A nanobody against a PepSY domain-containing protein

The surface our nanobody covers is one side of a short helix in a PepSY domain-containing protein, together with the neighbouring loops. It offers a tryptophan and a valine to lean on, with serines, an aspartate and a glutamine nearby for hydrogen bonds.

Here is the target: MGAMKTSIKVLSCTFALLLALWPAARADDDWRSLHDDVRAGRLVSLGSVLDWLEQHYVGNVIEVELDRDDGKVYYEIEMVGPQGQVVEFEFDAATGELVGIEGVNINGMKR

And here is the starting nanobody: QVKLEESGGGSVQAGGSLRLSCAASGHIDGYISWGWFRQVPGKEREGVARISTSSGRTWYADSVRDRFTISQDNAKNTVYLQMNSLKLEDTAIYYCTLAEGPGDFRESVYKVWGQGTQVTVSS

Modelled complex:
């Protein structure tokens, strides 16, 4: 009676480090370009969007991302609500219009 | 309907200072910012300064940065514009206003306007 040992092959980490080098440099260029676009009036400032959020929702902002997609610019803002919910807001940066909200119990954060 | 009343305009020599005030007739709940705009006759009205009613964050036109200071007194529903080192090109009618949305100096987000107060800078 021999017990067959099951060999578990540990899959070696094959992650390329490509993403670690690109995001930092591109992020700096994106935020500098944002400043120019806001001064030229092409985009609304992030500050004005954050002020709108504060007046309409209760919570704390934990992350802000600038997303450039197909020639359009979006502010993506994550908030933590008073019941611990994490909600992501998406604004069109050219108009300041709220175009998306994702999360649970969003109504529990409305002012 | 909220009404806005500016005061403090007048004539001053270049290099001088003026302080504008604007009081709202009621609660400003629902407006996210105060704004000051100005208009030179024959030109389009332009943004001068903006202040968030909640955060106190400020925005200035490049032409007035470091010379003008916007401030607010929430208890009095009042906004101020301190104008220092005034120049001839600062001569204009100054308007206070309230914004409902993001947009910095986009006029479309400013929904309530005062009647304006004249500022004249002479040499």
């Amino acid at each position: 009676m021999g017990a067959m040992k099951t060999s578990i092959k540990v899959l070696s980490c094959t992650f390329a480090l490509l993403l670690a080098l690109w995001p930092a440099a591109r992020a700096d260029d994106d935020w500098r370009s944002l400043h120019d676009d806001v001064r030229a009036g092409r985009l609304v400032s992030l500050g004005s969007v954050l002020d709108w959020l504060e007046q309409h929702y209760v919570g704390n902002v934990i992350e802000v991302e600038l997303d450039r997609d197909d020639g359009k610019v979006y502010y993506e803002i994550e908030m933590v609500g008073p019941q611990g919910q994490v909600v992501e807001f998406e604004f069109d940066a050219a108009t300041g219009e709220l175009v998306g909200i994702e999360g649970v119990n969003i109504n529990g954060m409305k002012r | 309907q909220v009404k806005l009343e500016e005061s403090g305009g007048g004539s001053v020599q270049a290099g001088g200072s003026l302080r504008l005030s604007c009081a709202a007739s009621g609660h400003i709940d629902g407006y996210i910012s105060w704004g000051w705009f100005r208009q030179v006759p024959g030109k389009e009205r332009e943004g001068v300064a903006r202040i968030s009613t909640s955060s106190g964050r400020t925005w200035y036109a490049d032409s007035v940065r470091d010379r003008f200071t916007i401030s607010q007194d929430n208890a009095k529903n009042t906004v101020y514009l301190q104008m220092n080192s005034l120049k001839l090109e600062d001569t204009a009618i100054y308007y206070c206003t309230l914004a409902e949305g993001p947009g910095d100096f986009r006029e479309s987000v400013y929904k309530v306007w005062g009647q304006g107060t004249q500022v004249t800078v002479s040499s």

We number straight along each chain, without an antibody numbering scheme. All the structures and binding effects we discuss are computed, and none is measured.

At the outset, the binder's CDR1 and CDR2 meet the helix around the target's Asp51, Trp52 and Gln55, while CDR3 reaches from Trp52 to the loops holding Ser45 and Ala94. Each candidate mutates the binder and is compared with the parent sequence, the best design so far.

We begin with P102L. Pro102, in CDR3, rests against the target's Ser48, Val49, Trp52 and Gly96. Predicted binding is weaker, and the candidate has no reliable placement on the target. Leucine is also hydrophobic, so the site probably depends on proline's compact ring or its restraint of the backbone.

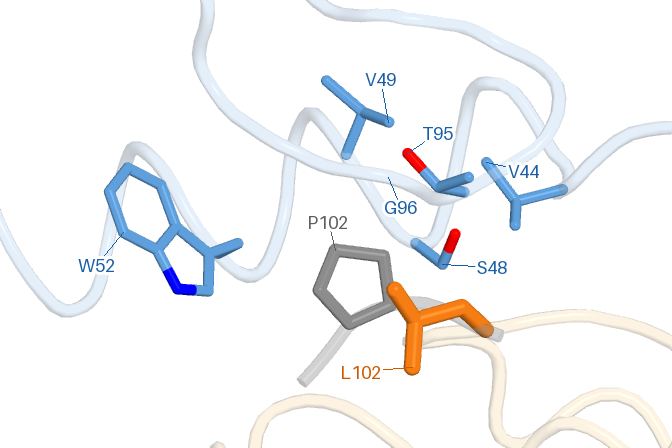
P102L near the target's Ser48, Val49, Trp52 and Gly96, with the old side chain gray, the new one orange and target residues blue. In every panel, a dashed line is a polar contact in that particular model; the text follows the consensus of the predictions, so the two can differ.

Next comes D104S, also in CDR3. Asp104 hydrogen-bonds to the target's Ser48 and to both the backbone and side chain of Ser45. This candidate is predicted to bind worse, and its position is uncertain. A short, neutral serine presumably cannot replace a carboxylate that accepts bonds from several directions.

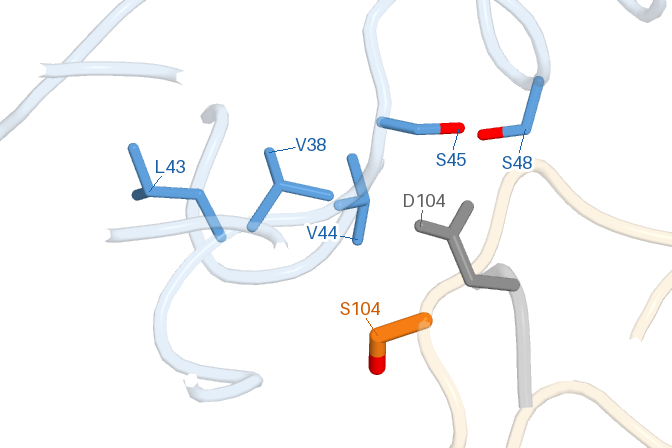
D104S beside the target's Ser45 and Ser48.

Now take G30F, Y31F, S54V and S55G together. In CDR1, Gly30 grazes the target's Gln55 and Tyr31 bonds to it through the backbone. In CDR2, Ser54 brushes the target's Asp51 and Gln55, and Ser55 hydrogen-bonds to Asp51. The combination is a poorer predicted binder, with no dependable pose. It strips hydroxyls from a polar contact area, but we cannot single out a cause.

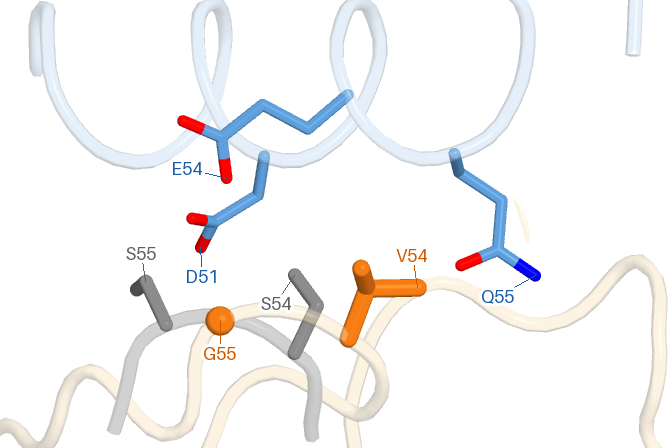
S54V and S55G with the target's Asp51, Glu54 and Gln55.

S33A removes the hydroxyl from a CDR1 serine that has no steady contact with the target. The mutation is predicted to be helpful, and this becomes the parent sequence. Ala33 makes no steady contact either. Elsewhere, the binder's Asp104 now packs against the target's Val44 and Arg106 bonds to the backbone of Arg42, while Trp59 loses its packing against Ser45. The effect is probably indirect, perhaps through how the loops settle.

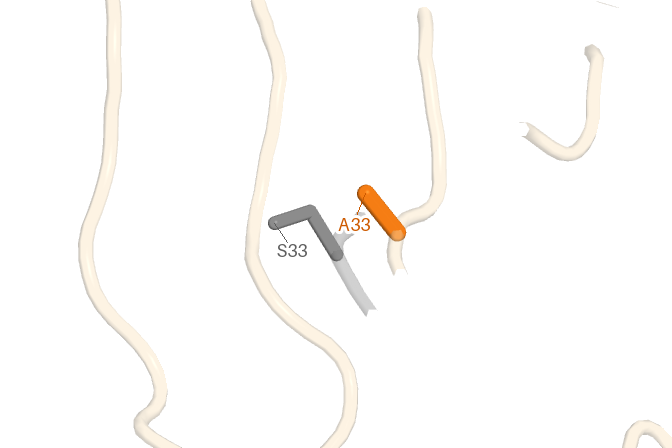
S33A, with no target residue near enough to draw.

With P102V we return to the proline lying against the target's Ser48, Val49, Trp52 and Gly96. Predicted binding is much weaker, and no convincing complex emerges. Valine is close to proline in size, which suggests that ring shape or backbone geometry matters more than volume.

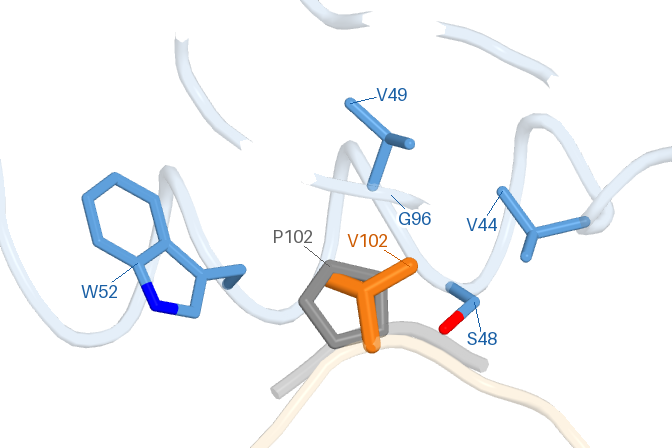
P102V among the target's Ser48, Val49, Trp52 and Gly96.

The next candidate combines S54R, G101R, D104G and R106L. Ser54 lightly touches the target's Asp51 and Gln55, Gly101 skims Trp52, and Asp104 bonds to Ser45 and Ser48. Arg106 packs against the target's Val44 and bonds to the backbone at Gly41, Arg42 and Ala94. The set is predicted to bind far worse and cannot be placed with confidence. Losing the carboxylate at 104 is a plausible contributor, though the individual effects are entangled.

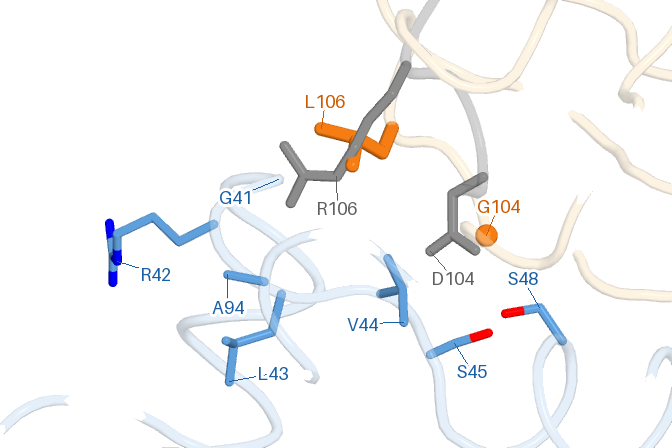
D104G and R106L near the target's Arg42, Val44, Ser45, Ser48 and Ala94.

Consider Y31F, S55A, R57M and D104E. Tyr31 now only grazes the target's Gln55, and Ser55 hydrogen-bonds to Asp51. Arg57, in CDR2, forms a salt bridge with that aspartate, and both packs and bonds at the target's Gly47. Asp104 holds the target's Ser45 and Ser48 and leans on Val44. Predicted binding is stronger, so all four mutations enter the parent sequence.

Phe31 has no steady contact, while Ala55 and Met57 just brush the target's Asp51 and Gly47, respectively. Glu104 keeps the bonds to Ser45, though not to Ser48. Meanwhile the binder's Ile32 backbone and Ser52 gain bonds to the target's Gln55, and Trp59 packs against Asp51. A better seating on the helix may outweigh the lost salt bridge, but no single mutation can take the credit.

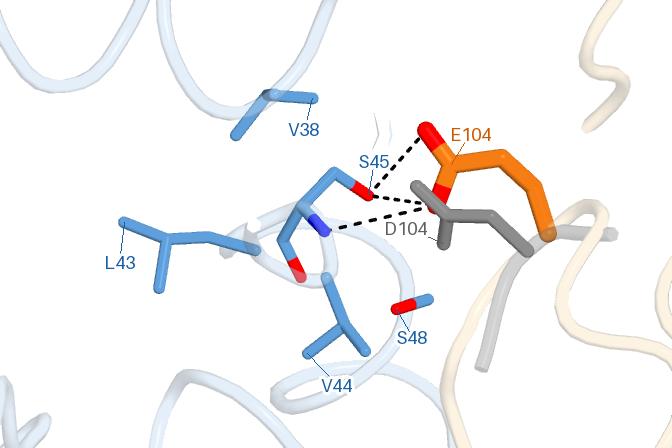
D104E beside the target's Val44, Ser45 and Ser48.

A55P alters the new alanine, which has only glancing contact with the target's Asp51. It is predicted to be very harmful, leaving no trustworthy pose. Proline restricts the backbone and removes its amide hydrogen, which may distort this CDR2 turn.

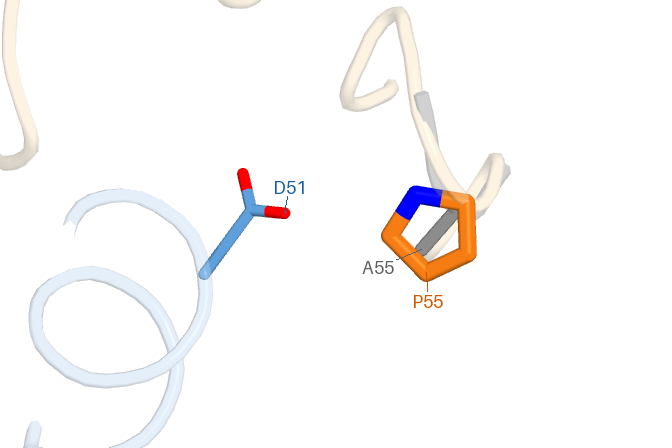
A55P near the target's Asp51, overlaid on the parent's pose.

Nearby, T53K replaces a threonine that just reaches the target's Gln55. The result is a poorer predicted binder. Lysine makes the same faint contact, so the contacts do not explain the difference.

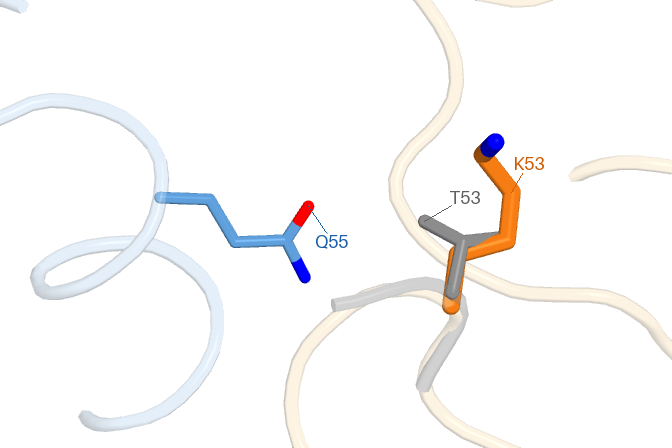
T53K next to the target's Gln55.

Now we combine S52N, T53S, S54Y and E104A. Ser52 hydrogen-bonds to the target's Asp51 and Gln55, Thr53 grazes Gln55, Ser54 packs against it, and Glu104 bonds to Ser45. Predicted binding is far weaker, with the binding geometry unresolved. Polar contacts at both ends of the helix are altered at once, and either change could be responsible.

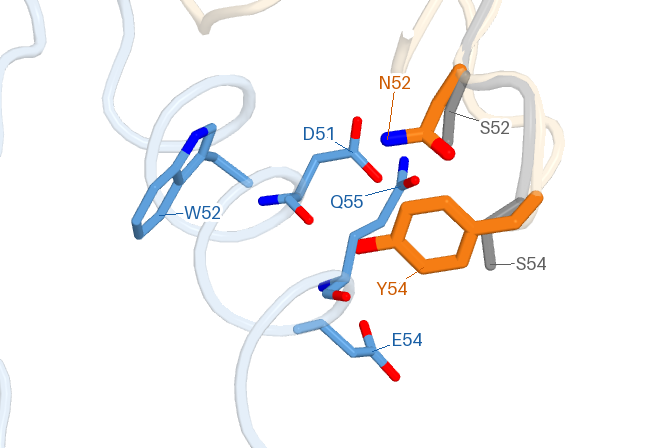
S54Y and S52N by the target's Asp51, Trp52 and Gln55, overlaid on the parent's pose.

P102F puts an aromatic ring where proline meets the target's Ser48, Val49, Trp52 and Gly96. This candidate is predicted to bind much worse and finds no clear docking position. Alongside leucine and valine, it supports the inference that hydrophobicity cannot substitute for proline's shape.

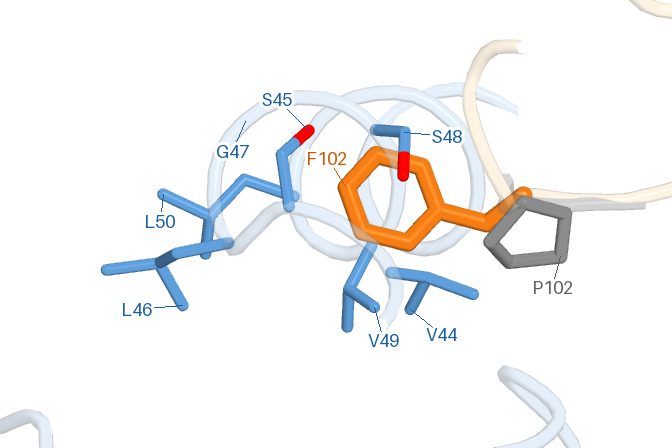
P102F near the target's Ser48 and Val49, overlaid on the parent's pose.

I32L, S54P, W59Y and E100A span all three CDRs. Ile32 packs against the target's Trp52 and Gln55, also bonding to Gln55 through its backbone. Ser54 rests on Gln55, Trp59 lies over Ser48 and Asp51, and Glu100 skims Trp52. Together they make a far poorer predicted binder, whose placement is unreliable. Reshaped packing or a proline in CDR2 could each account for that.

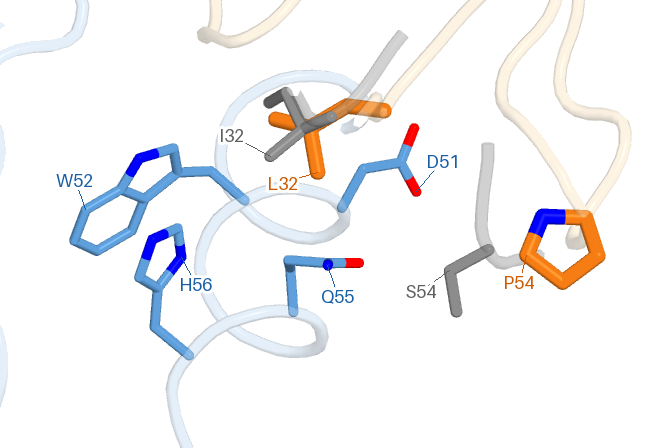
I32L and S54P with the target's Asp51, Trp52, Gln55 and His56.

Then we have S52T, S54K, W59V and G103S. Ser52 bonds to the target's Asp51 and Gln55, Ser54 packs against Gln55, Trp59 covers Ser48 and Asp51, and the Gly103 backbone bonds to Ser48. The group is predicted to be strongly harmful, and no pose stands out. Valine cannot cover the area that tryptophan does, although the other mutations may matter as much.

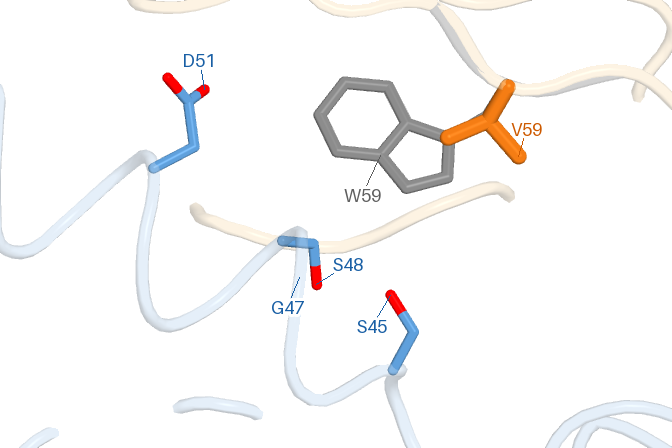
W59V facing the target's Ser45, Gly47, Ser48 and Asp51, overlaid on the parent's pose.

G101D adds a charged side chain just before Pro102, where glycine makes only slight contact with the target's Trp52. Predicted binding is much weaker, without a credible bound arrangement. The loop may need glycine's backbone freedom, or may lack room for a side chain.

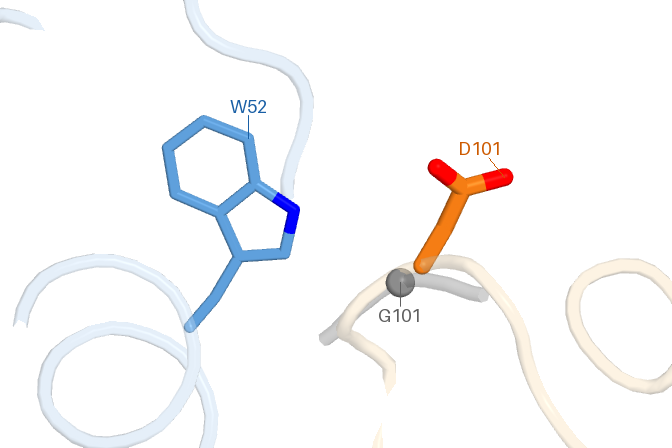
G101D beside the target's Trp52, overlaid on the parent's pose.

Further along CDR3 is R106Y. In this parent, Arg106 packs against the target's Val44 and bonds to the backbone of Ala94. The candidate is predicted to bind far worse, and we cannot place it reliably. Perhaps a broad, rigid ring fits poorly between these target loops.

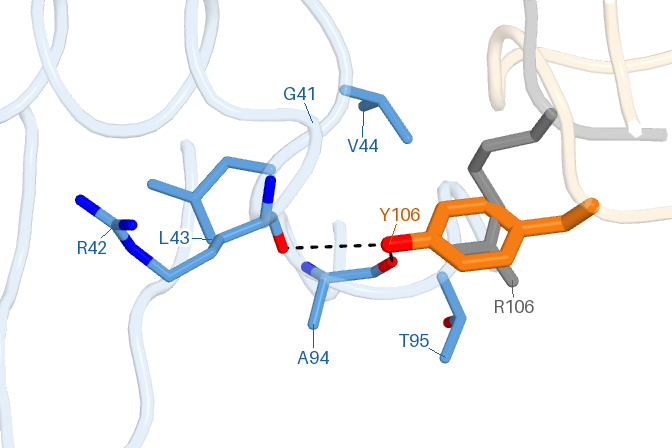
R106Y near the target's Val44, Ala94 and Thr95.

Back in CDR2, S54H enlarges a serine that packs against the target's Gln55. Here predicted binding is weaker. Histidine packs against the same glutamine, so the contacts offer no clear reason.

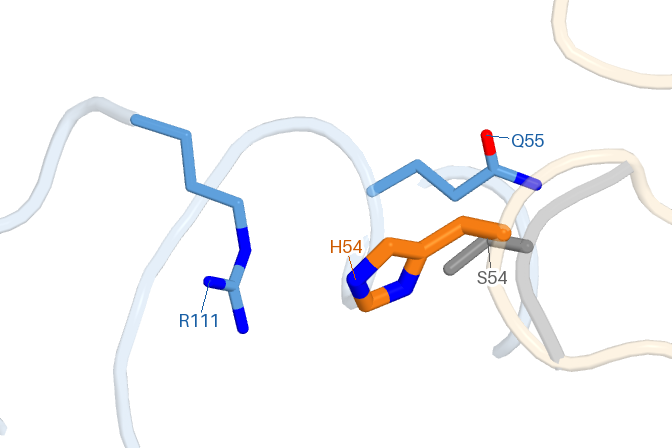
S54H with the target's Gln55 and Arg111.

R106L, seen earlier in a group, now comes alone, replacing the arginine that touches the target's Val44 and bonds to Ala94. It is predicted to bind far better and joins the parent sequence. Leu106 gives up those contacts and packs against the target's Thr95, while the binder's Thr53 gains a hydrogen bond to Gln55. A medium-sized aliphatic side chain seems to suit this spot better than a long charged or aromatic one. Its earlier companions probably masked that benefit.

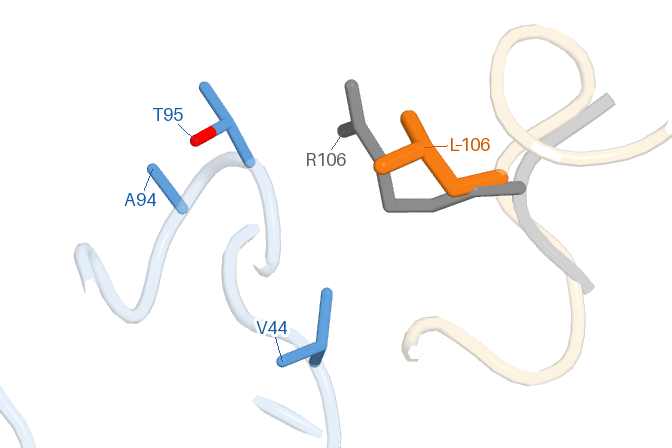
R106L among the target's Val44, Ala94 and Thr95.

S52D changes the CDR2 serine that hydrogen-bonds to the target's Asp51 and Gln55. The mutation is predicted to be very harmful, and the pose becomes uncertain. The likely reason is that it swaps a hydrogen-bond donor for a negative charge right beside the target's own carboxylate.

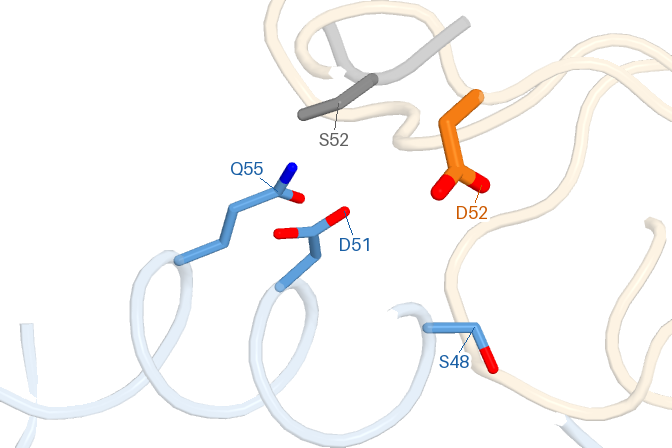
S52D near the target's Ser48, Asp51 and Gln55.

The best design overall carries Y31F, S33A, S55A, R57M, D104E and R106L. It is a far better predicted binder than the start, with a confidently modelled interface.

Its sequence is: QVKLEESGGGSVQAGGSLRLSCAASGHIDGFIAWGWFRQVPGKEREGVARISTSAGMTWYADSVRDRFTISQDNAKNTVYLQMNSLKLEDTAIYYCTLAEGPGEFLESVYKVWGQGTQVTVSS

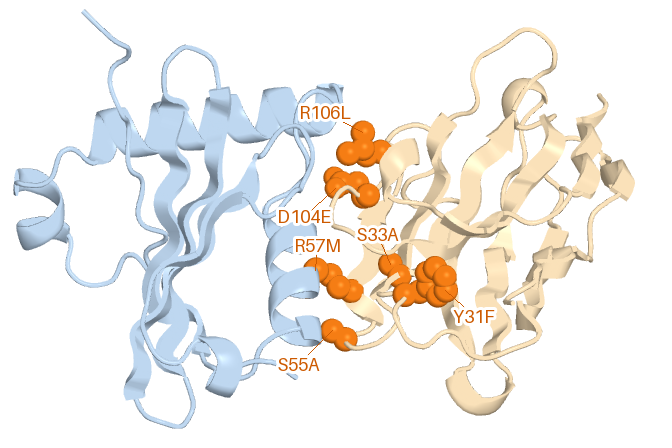
The whole final complex, with the target pale blue, the binder pale orange and side chains that differ from the start as orange spheres.

So what does this target want? In CDR3, the predictions favor glycine at 101 and proline at 102, which lies against the target's Ser48, Val49, Trp52 and Gly96. They favor a carboxylate at 104 to bond with the target's Ser45, and leucine at 106 against Thr95.

Along the helix, they favor a small donor, the binder's Ser52, for the target's Asp51 and Gln55, with small polar Thr53 and Ser54 also meeting Gln55. The binder's Ile32 packs against the target's Trp52 and Gln55, and Trp59 against Gly47 and Ser48, though neither is tested alone. Framework Asp62, never mutated, forms a salt bridge with the target's Arg39. Away from direct contact, alanine is preferred to serine at binder position 33.

The predictions argue against replacing the binder's Pro102, dropping the carboxylate at 104, or placing aspartate at 52 or 101, lysine at 53, histidine at 54, proline at 55 or tyrosine at 106. Overall, they favor compact, well-fitting side chains and hydrogen bonds matched to the target's polar groups.